Client: What stands out at this site on the target, a DinB-like domain-containing protein from Actinomycetes?

Consultant: A loop tryptophan, offering a broad aromatic face near helices bearing histidines and acidic residues. All structures and binding outcomes here come from computation, not measurement.

Client: Here is the target: MKATEVLQDLAGRVRDAAGEIPRDLPAEVVNAHPAGHPNSLVWLLWHTGRELDVQLSGLTSDEQVWTSEGYDSSSGIRGAGESMGFGQSPTQAREVTAAEAGPVIDYVTTVCDAVDAYLSTLGDADLDAVVDDAWDPPVTRGVRLISILHDAVIHLGQAAYVLGTDTGSGGRG

And the starting minibinder: RVKISRELRRQFREVYAEHGIVFGESDAPGSDLGRAVKSEVERIEAEAGEPLTPEEAVEALRRKLQ

The predicted pose of the binder on its target:
């Protein structure tokens, strides 16, 4: 198995995990803060999409899907400003809301499709190239791709966990 | 220019935690912590108009979060 094929398999798992989030959840579930945590379900989805999008854009030099496909408007995300979520205070994170999950899920899966398309252009030798030398050690393309997919898996795992709480079940009691 | 070593990431994580901002376990460059550190270093250096030492960058974050 080639290393690029391993990355493609992981990218597919990220896309599938995002696509399995129910689209028709009540707004109070979408925006709830389980156990008082500042990161809501919709925050987790939005942040996943934004971190993938920005990092991919840095690799391809293409415009972010967020703007090129109009998700800055059509995702329904409010309160984010220019933020992408990392380093937000609890207050800032709580300001990020949306009326429904579906458009945000569409954003995430569209970015995942762009990631898969990018991976399809690569051979294993491309993974060794340094793409960011601000780091010690410098970051290669392979390391960057692992990092963004790994971060996405973590956040989508958190989203799935939230759905298993009383908040995620719609408070049927 | 301040290189973003694992030690700098560890120090930033500690400062963030002192102010209630908690990251997951990863310190990879593409993680939330890694991205926050890079963004903050770039902002601090842009405002200063010159490269900072690692110690100066940590102190600048501490001041911002207070």
């Amino acid at each position: 198995m080639k290393a690029t094929e391993v990355l493609q398999d992981l990218a597919g798992r990220v896309r599938d995990a995002a696509g399995e989030i129910p689209r028709d959840l009540p707004a109070e579930v979408v925006n709830a803060h389980p156990a008082g945590h500042p990161n809501s379900l919709v925050w987790l989805l939005w942040h996943t999409g934004r971190e993938l999008d920005v990092q991919l854009s840095g690799l391809t030099s293409d415009e972010q899907v967020w703007t090129s496909e109009g998700y800055d408007s059509s995702s329904g995300i409010r309160g984010a400003g220019e933020s992408m979520g990392f380093g937000q205070s609890p207050t800032q994170a709580r300001e990020v809301t949306a009326a429904e999950a579906g458009p945000v899920i569409d954003y995430v899966t569209t970015v995942c499709d762009a990631v898969d398309a990018y991976l399809s252009t690569l051979g294993d030798a491309d993974l060794d190239a340094v793409v960011d030398d601000a780091w010690d050690p410098p970051v290669t393309r392979g390391v960057r791709l692992i990092s963004i997919l790994h971060d996405a898996v973590i956040h989508l795992g958190q989203a799935a966990y939230v759905l298993g709480t009383d908040t995620g079940s719609g408070g049927r009691g | 220019r301040v290189k973003i070593s694992r030690e700098l990431r560890r120090q930033f994580r500690e400062v963030y935690a002192e102010h209630g901002i908690v990251f997951g376990e990863s310190d990879a460059p593409g993680s939330d912590l890694g991205r926050a550190v890079k963004s903050e270093v770039e902002r601090i250096e842009a405002e200063a108009g010159e490269p900072l030492t690692p110690e100066e960058a940590v102190e600048a974050l501490r001041r911002k979060l207070q």

Were the binder to carry p.Arg35Met, how would it fare against the target?

Consultant: Likely better than the start, so this becomes the current lead. In the binder's second helix, methionine keeps arginine's packing against target Gln55 and Phe86, and binder Gly30 gains a backbone hydrogen bond to that glutamine. An uncharged, flexible chain plausibly suits the aromatic neighbour.

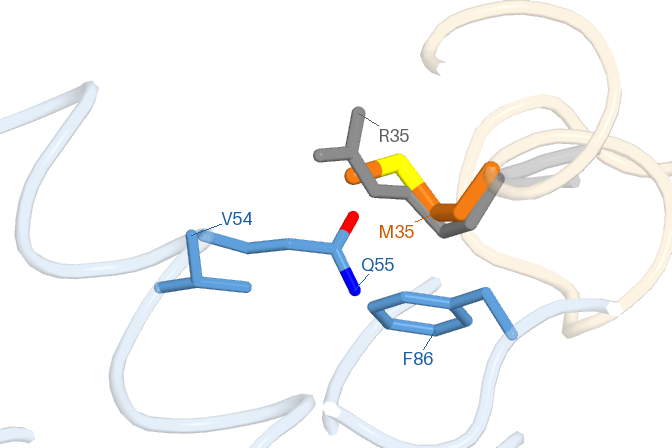
Mutation p.Arg35Met beside target Val54, Gln55 and Phe86, with the old side chain gray, the new orange and target residues blue. Only one of the repeated predictions is pictured each time, with dashes for its possible hydrogen bonds; some don't hold up in repeat predictions, and the text doesn't count them.

Client: The p.Gly24Tyr variant and the current lead bind about equally. True or false?

Consultant: True, as predicted, so the lead stays. This loop glycine has no steady contact, and tyrosine only grazes target His37. Binder Glu25 also comes near target Asp151, a like charge.

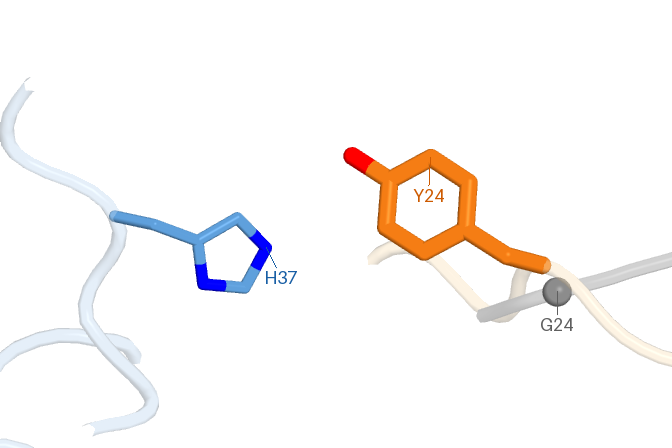
Mutation p.Gly24Tyr near target His37.

Client: Imagine a version differing only by p.Gly20Tyr. How does its affinity compare?

Consultant: Much lower, by prediction. The loop glycine brushes target Pro90, while tyrosine finds no steady partner. Despite new packing elsewhere, binder Phe23 leaves target Gly87 and the Gly30 hydrogen bond disappears, suggesting a rearranged loop.

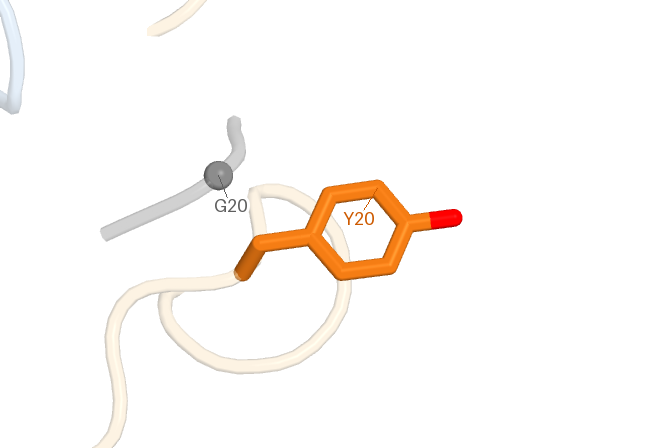
Mutation p.Gly20Tyr, with no target residue close enough to draw.

Client: How would p.Lys3His with p.Ala36Val fare?

Consultant: Likely worse than the current lead. Binder Lys3, in a loop, makes a salt bridge and hydrogen bond with target Asp133 and packs against Ala134; histidine only skims that stretch. Helical Val36 meets target Phe86 as alanine does. The lost charge pair may matter, but neither mutation is isolated.

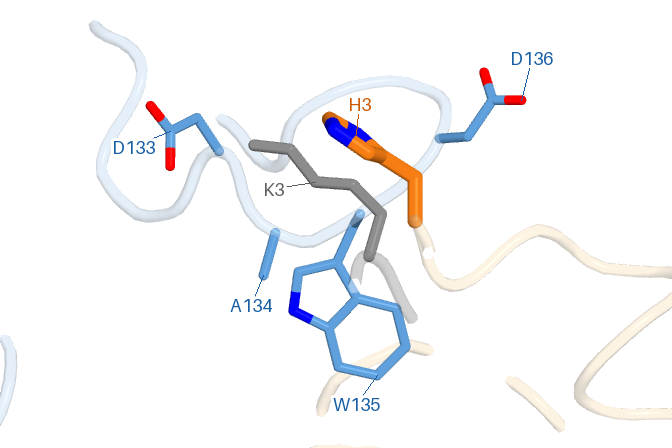
Mutation p.Lys3His beside target Asp133, Ala134, Trp135 and Asp136.

Client: True or false: p.Gly20Asn with p.Lys38Thr matches the current lead?

Consultant: False; predicted binding is worse. Asparagine brushes target Pro90 much as glycine does. Helical Lys38 pairs with target Asp132 and lies against Trp135, while threonine only hydrogen-bonds to that tryptophan. Losing the salt bridge could contribute, though either mutation may be responsible.

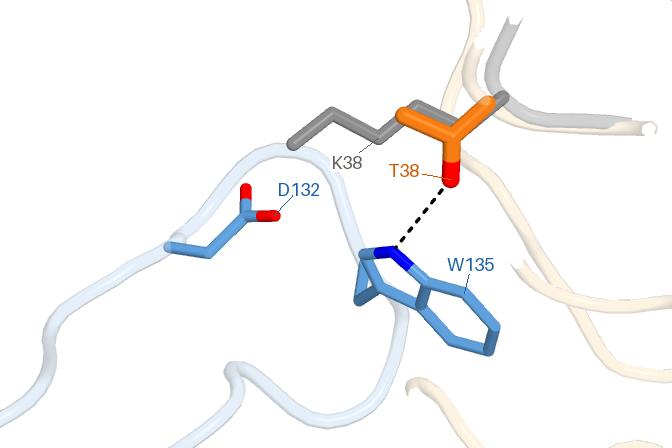
Mutation p.Lys38Thr beside target Asp132 and Trp135.

Client: Suppose the only difference is p.Gly34Val.

Consultant: Expected affinity is far lower. This glycine in the second helix lightly touches target Trp135, and with valine the binder cannot be placed reliably. A branched side chain may not fit there.

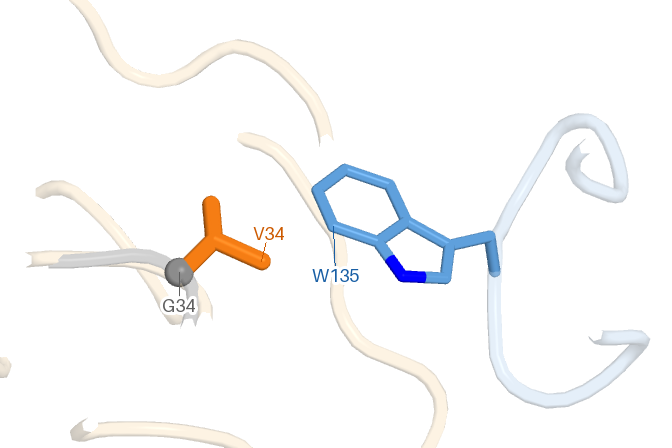
Mutation p.Gly34Val near target Trp135.

Client: What if the binder carries p.Ala28Gln and p.Gly34Trp?

Consultant: Likely far worse than the current lead. Loop position 28 trades a faint contact with target Ser147 for one with His150. Trp34 packs against target Trp135 and Val139, but binder Pro29 leaves that tryptophan for Val143 and Ser147. As with valine, bulk at 34 may be disruptive, although the glutamine could share responsibility.

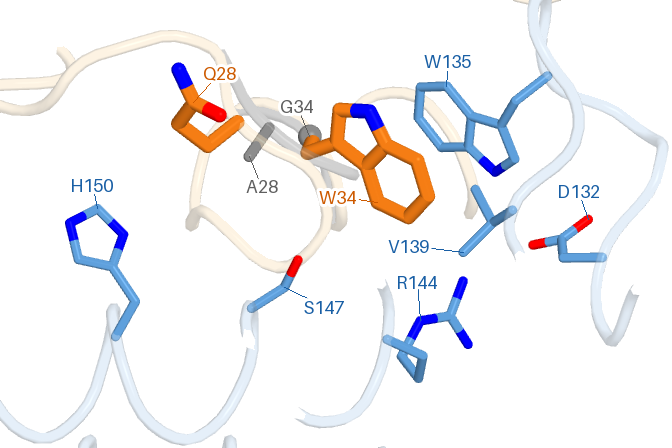
Mutations p.Gly34Trp and p.Ala28Gln among target Asp132, Trp135, Val139, Arg144, Ser147 and His150.

Client: The claim this round is that p.Ser5Glu with p.Ala36Ile binds like the current lead.

Consultant: False; it is predicted to bind far worse. In the lead, loop Ser5 grazes target Asp136 and Ala36 rests on target Phe86; the variant has no trustworthy bound arrangement. Charge repulsion at 5 and crowding at 36 are both plausible.

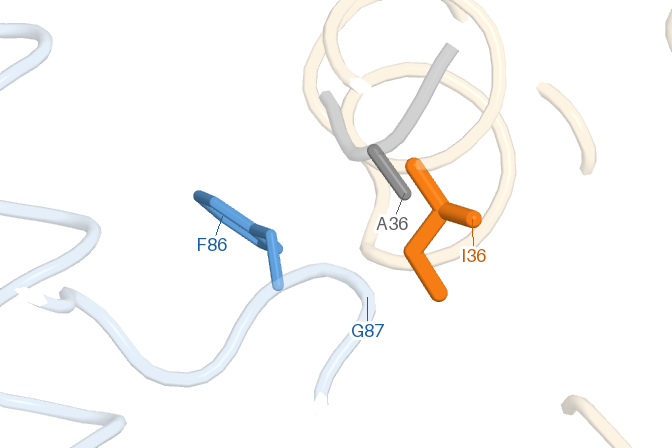
Mutation p.Ala36Ile near target Phe86 and Gly87.

Client: Imagine p.Gly24Tyr together with p.Glu40Ser. How does affinity compare?

Consultant: It is predicted to be higher, and both mutations enter the current lead. Tyrosine now settles against target His37, where glycine offers nothing. Neither residue at helical position 40 steadily contacts the target. Since tyrosine alone changes little, the serine or the combination seems to matter, but the contacts don't show how.

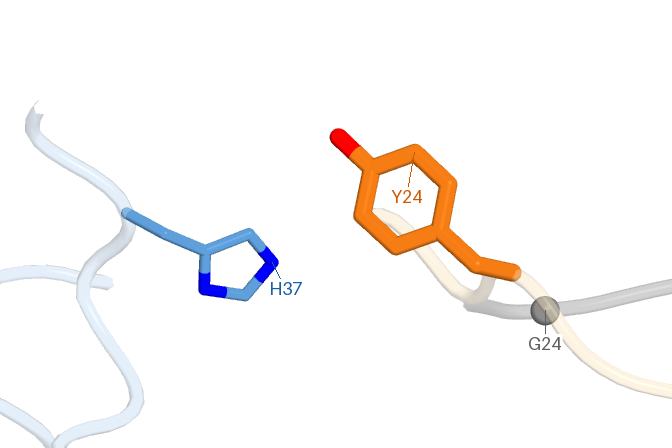
Mutation p.Gly24Tyr beside target His37.

Client: How would the binder do with p.Ile21Leu and p.Ser31His?

Consultant: Likely far worse than the current lead. Both sit in loops. Isoleucine lies along target Gly87, Gln88 and Ser89, whereas leucine just brushes Gln88. Ser31 grazes target Asp151, while histidine packs against Ser147, His150 and Asp151 and hydrogen-bonds to His150. Lost packing may outweigh those gains, or histidine may itself intrude.

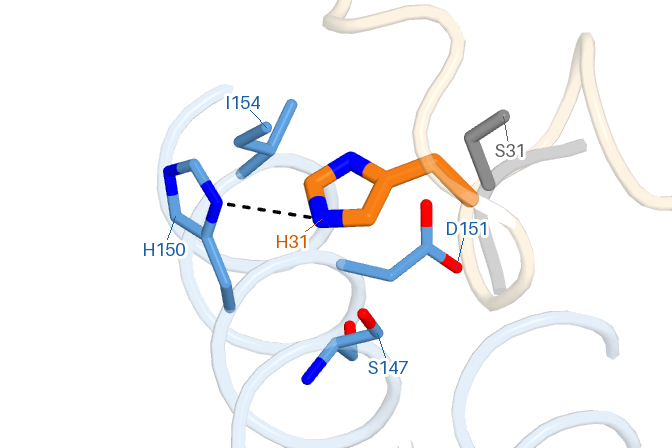
Mutation p.Ser31His among target Ser147, His150, Asp151 and Ile154.

Client: True or false: p.Phe23Ile with p.Lys38Arg binds about as well as the current lead?

Consultant: False; computed binding is far worse. Arginine preserves lysine's contacts with target Asp132 and Trp135. In the binder's loop, phenylalanine covers target Gly87, which isoleucine hardly reaches. A flat ring probably suits exposed glycine backbone, though the two effects cannot be separated.

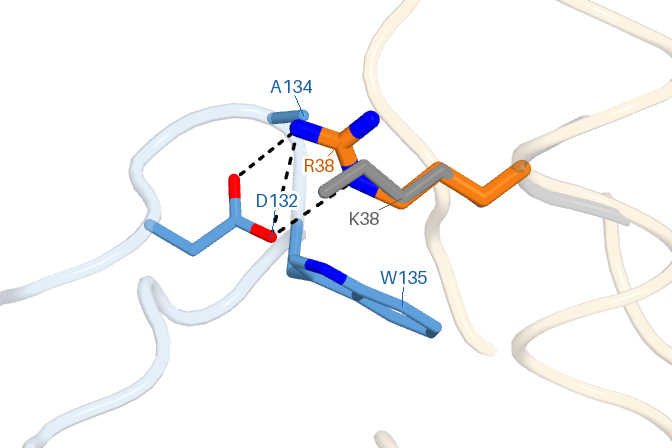
Mutation p.Lys38Arg beside target Asp132, Ala134 and Trp135.

Client: Picture a version with just p.Arg9Val.

Consultant: Its predicted affinity is much lower. Both side chains reach target Trp135 from the first helix. With valine, however, Pro29 loses target Val139, Gly30 loses its hydrogen bond, and binder Asp32 moves close to the target's acidic Glu51. Arginine's length may help seat the binder.

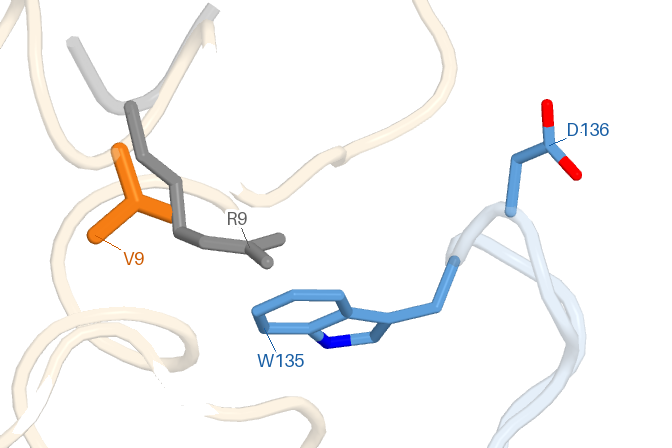
Mutation p.Arg9Val beside target Trp135 and Asp136.

Client: Were it to carry p.Ala28Gly, how would it fare?

Consultant: Likely on par with the current lead, which stays. This loop alanine has no steady contact in the lead, and glycine only skims target Trp135, so the methyl group seems dispensable.

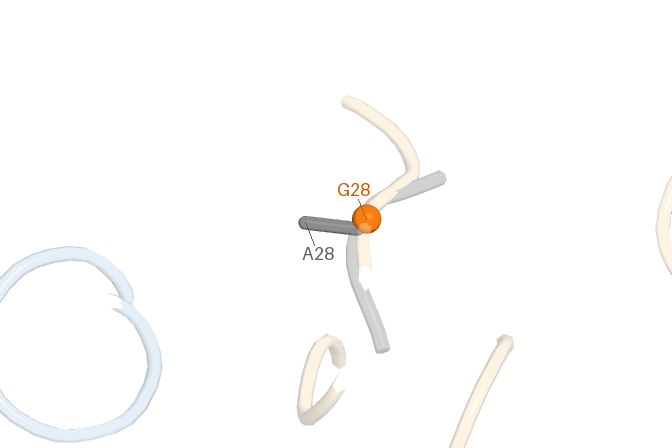
Mutation p.Ala28Gly, with no target residue close enough to draw.

Client: The p.Asp32Ser variant and the current lead bind about equally. True or false?

Consultant: False; the prediction is far worse. From the second helix, aspartate hydrogen-bonds to target His47 and His155, despite the like charge of nearby Asp151. Serine bonds to His47 and Asp151 but loses His155, and Phe23 slips off target Gly87. Bridging both histidines appears worth the repulsion.

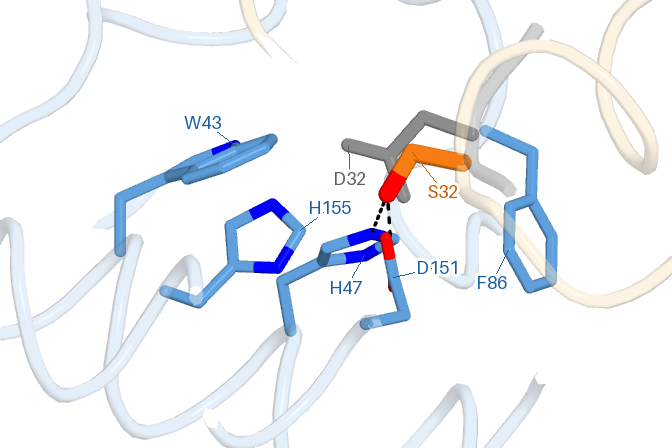
Mutation p.Asp32Ser among target Trp43, His47, Phe86, Asp151 and His155.

Client: Imagine p.Met35Thr as the sole change.

Consultant: Expected affinity is lower. Threonine keeps target Phe86 but loses Gln55, and the Gly30 hydrogen bond goes too. Methionine seems to supply reach that threonine lacks, without arginine's charge.

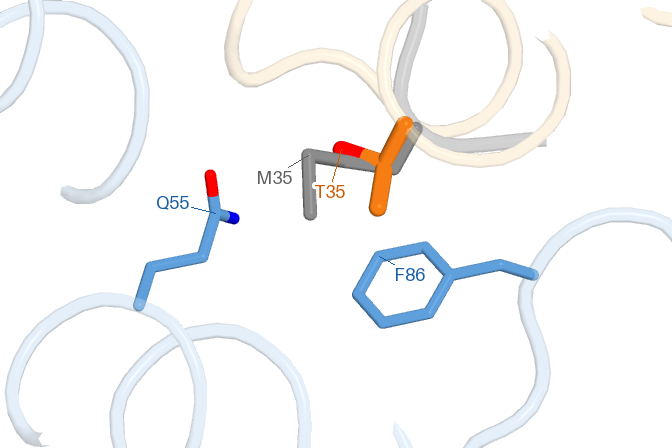
Mutation p.Met35Thr beside target Gln55 and Phe86.

Client: How would p.Glu25Ser fare?

Consultant: Likely better, and it becomes the current lead. The loop glutamate sits near target Asp151, acid against acid. Serine hydrogen-bonds to that aspartate and keeps the packing on target Ile154. Binder Tyr24 gains a backbone hydrogen bond to target Gln158, though Ile21 loses target Gln88. Replacing repulsion with a hydrogen bond probably explains the gain.

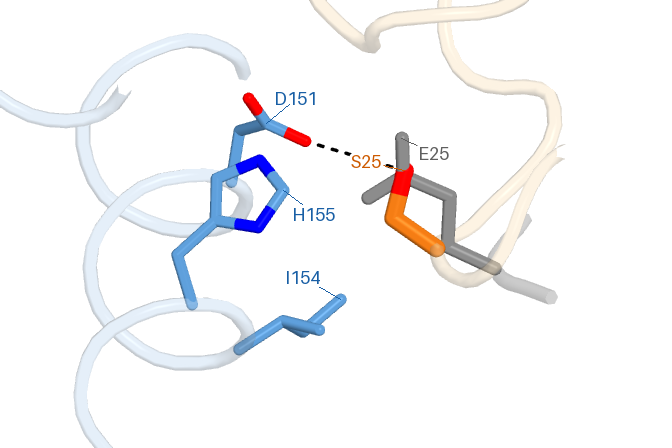
Mutation p.Glu25Ser beside target Asp151, Ile154 and His155.

Client: True or false: p.Asp32Leu binds about like the current lead?

Consultant: False; modelled binding is far worse. Leucine cannot hydrogen-bond to the target histidines and makes no steady contact. The binder shifts, with Lys3 losing target Ala134, and Ile21 and Phe23 losing target Gly87. As with serine, the histidine bridge seems hard to replace.

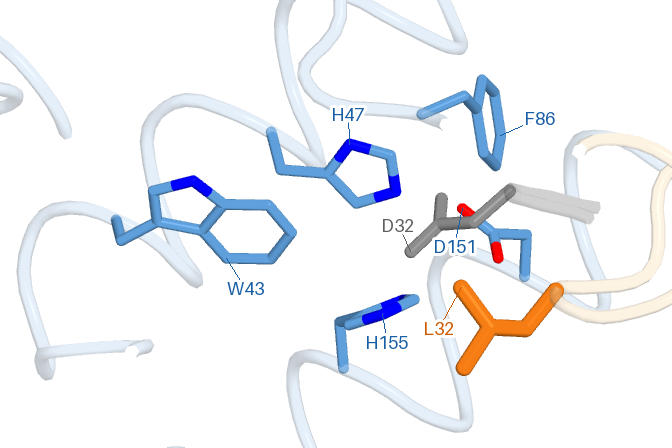
Mutation p.Asp32Leu among target Trp43, His47, Phe86, Asp151 and His155.

Client: Which design is best overall?

Consultant: The one carrying p.Gly24Tyr, p.Glu25Ser, p.Arg35Met and p.Glu40Ser. It is predicted to bind far better than the start, with a confidently modelled interface.

Its sequence is: RVKISRELRRQFREVYAEHGIVFYSSDAPGSDLGMAVKSSVERIEAEAGEPLTPEEAVEALRRKLQ

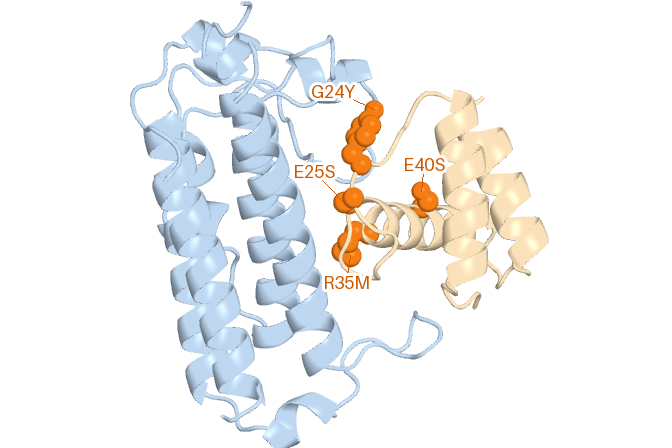
The final complex, with the target pale blue, the binder pale orange and side chains that differ from the start as orange spheres.

Client: What does this target want from a binder?

Consultant: The predictions favor an aspartate at binder position 32 bridging target His47 and His155, a small hydrogen-bond donor at 25 facing target Asp151, and a long, uncharged chain at 35 against target Gln55 and Phe86. They favor surrounding target Trp135 with binder Ile4, Arg9, Pro29 and Lys38, while the backbone of Ile4 hydrogen-bonds to that target loop.

Paired mutations give weaker support for lysines at 3 and 38 near target Asp133 and Asp132, Ile21 and Phe23 over target Gly87, alanine at 36, and Tyr24 against target His37 in combination with Ser40. The predictions argue against bulk at binder glycines 20 and 34, an acid at 25, shorter side chains at 9 and 35, and giving up the carboxylate at 32.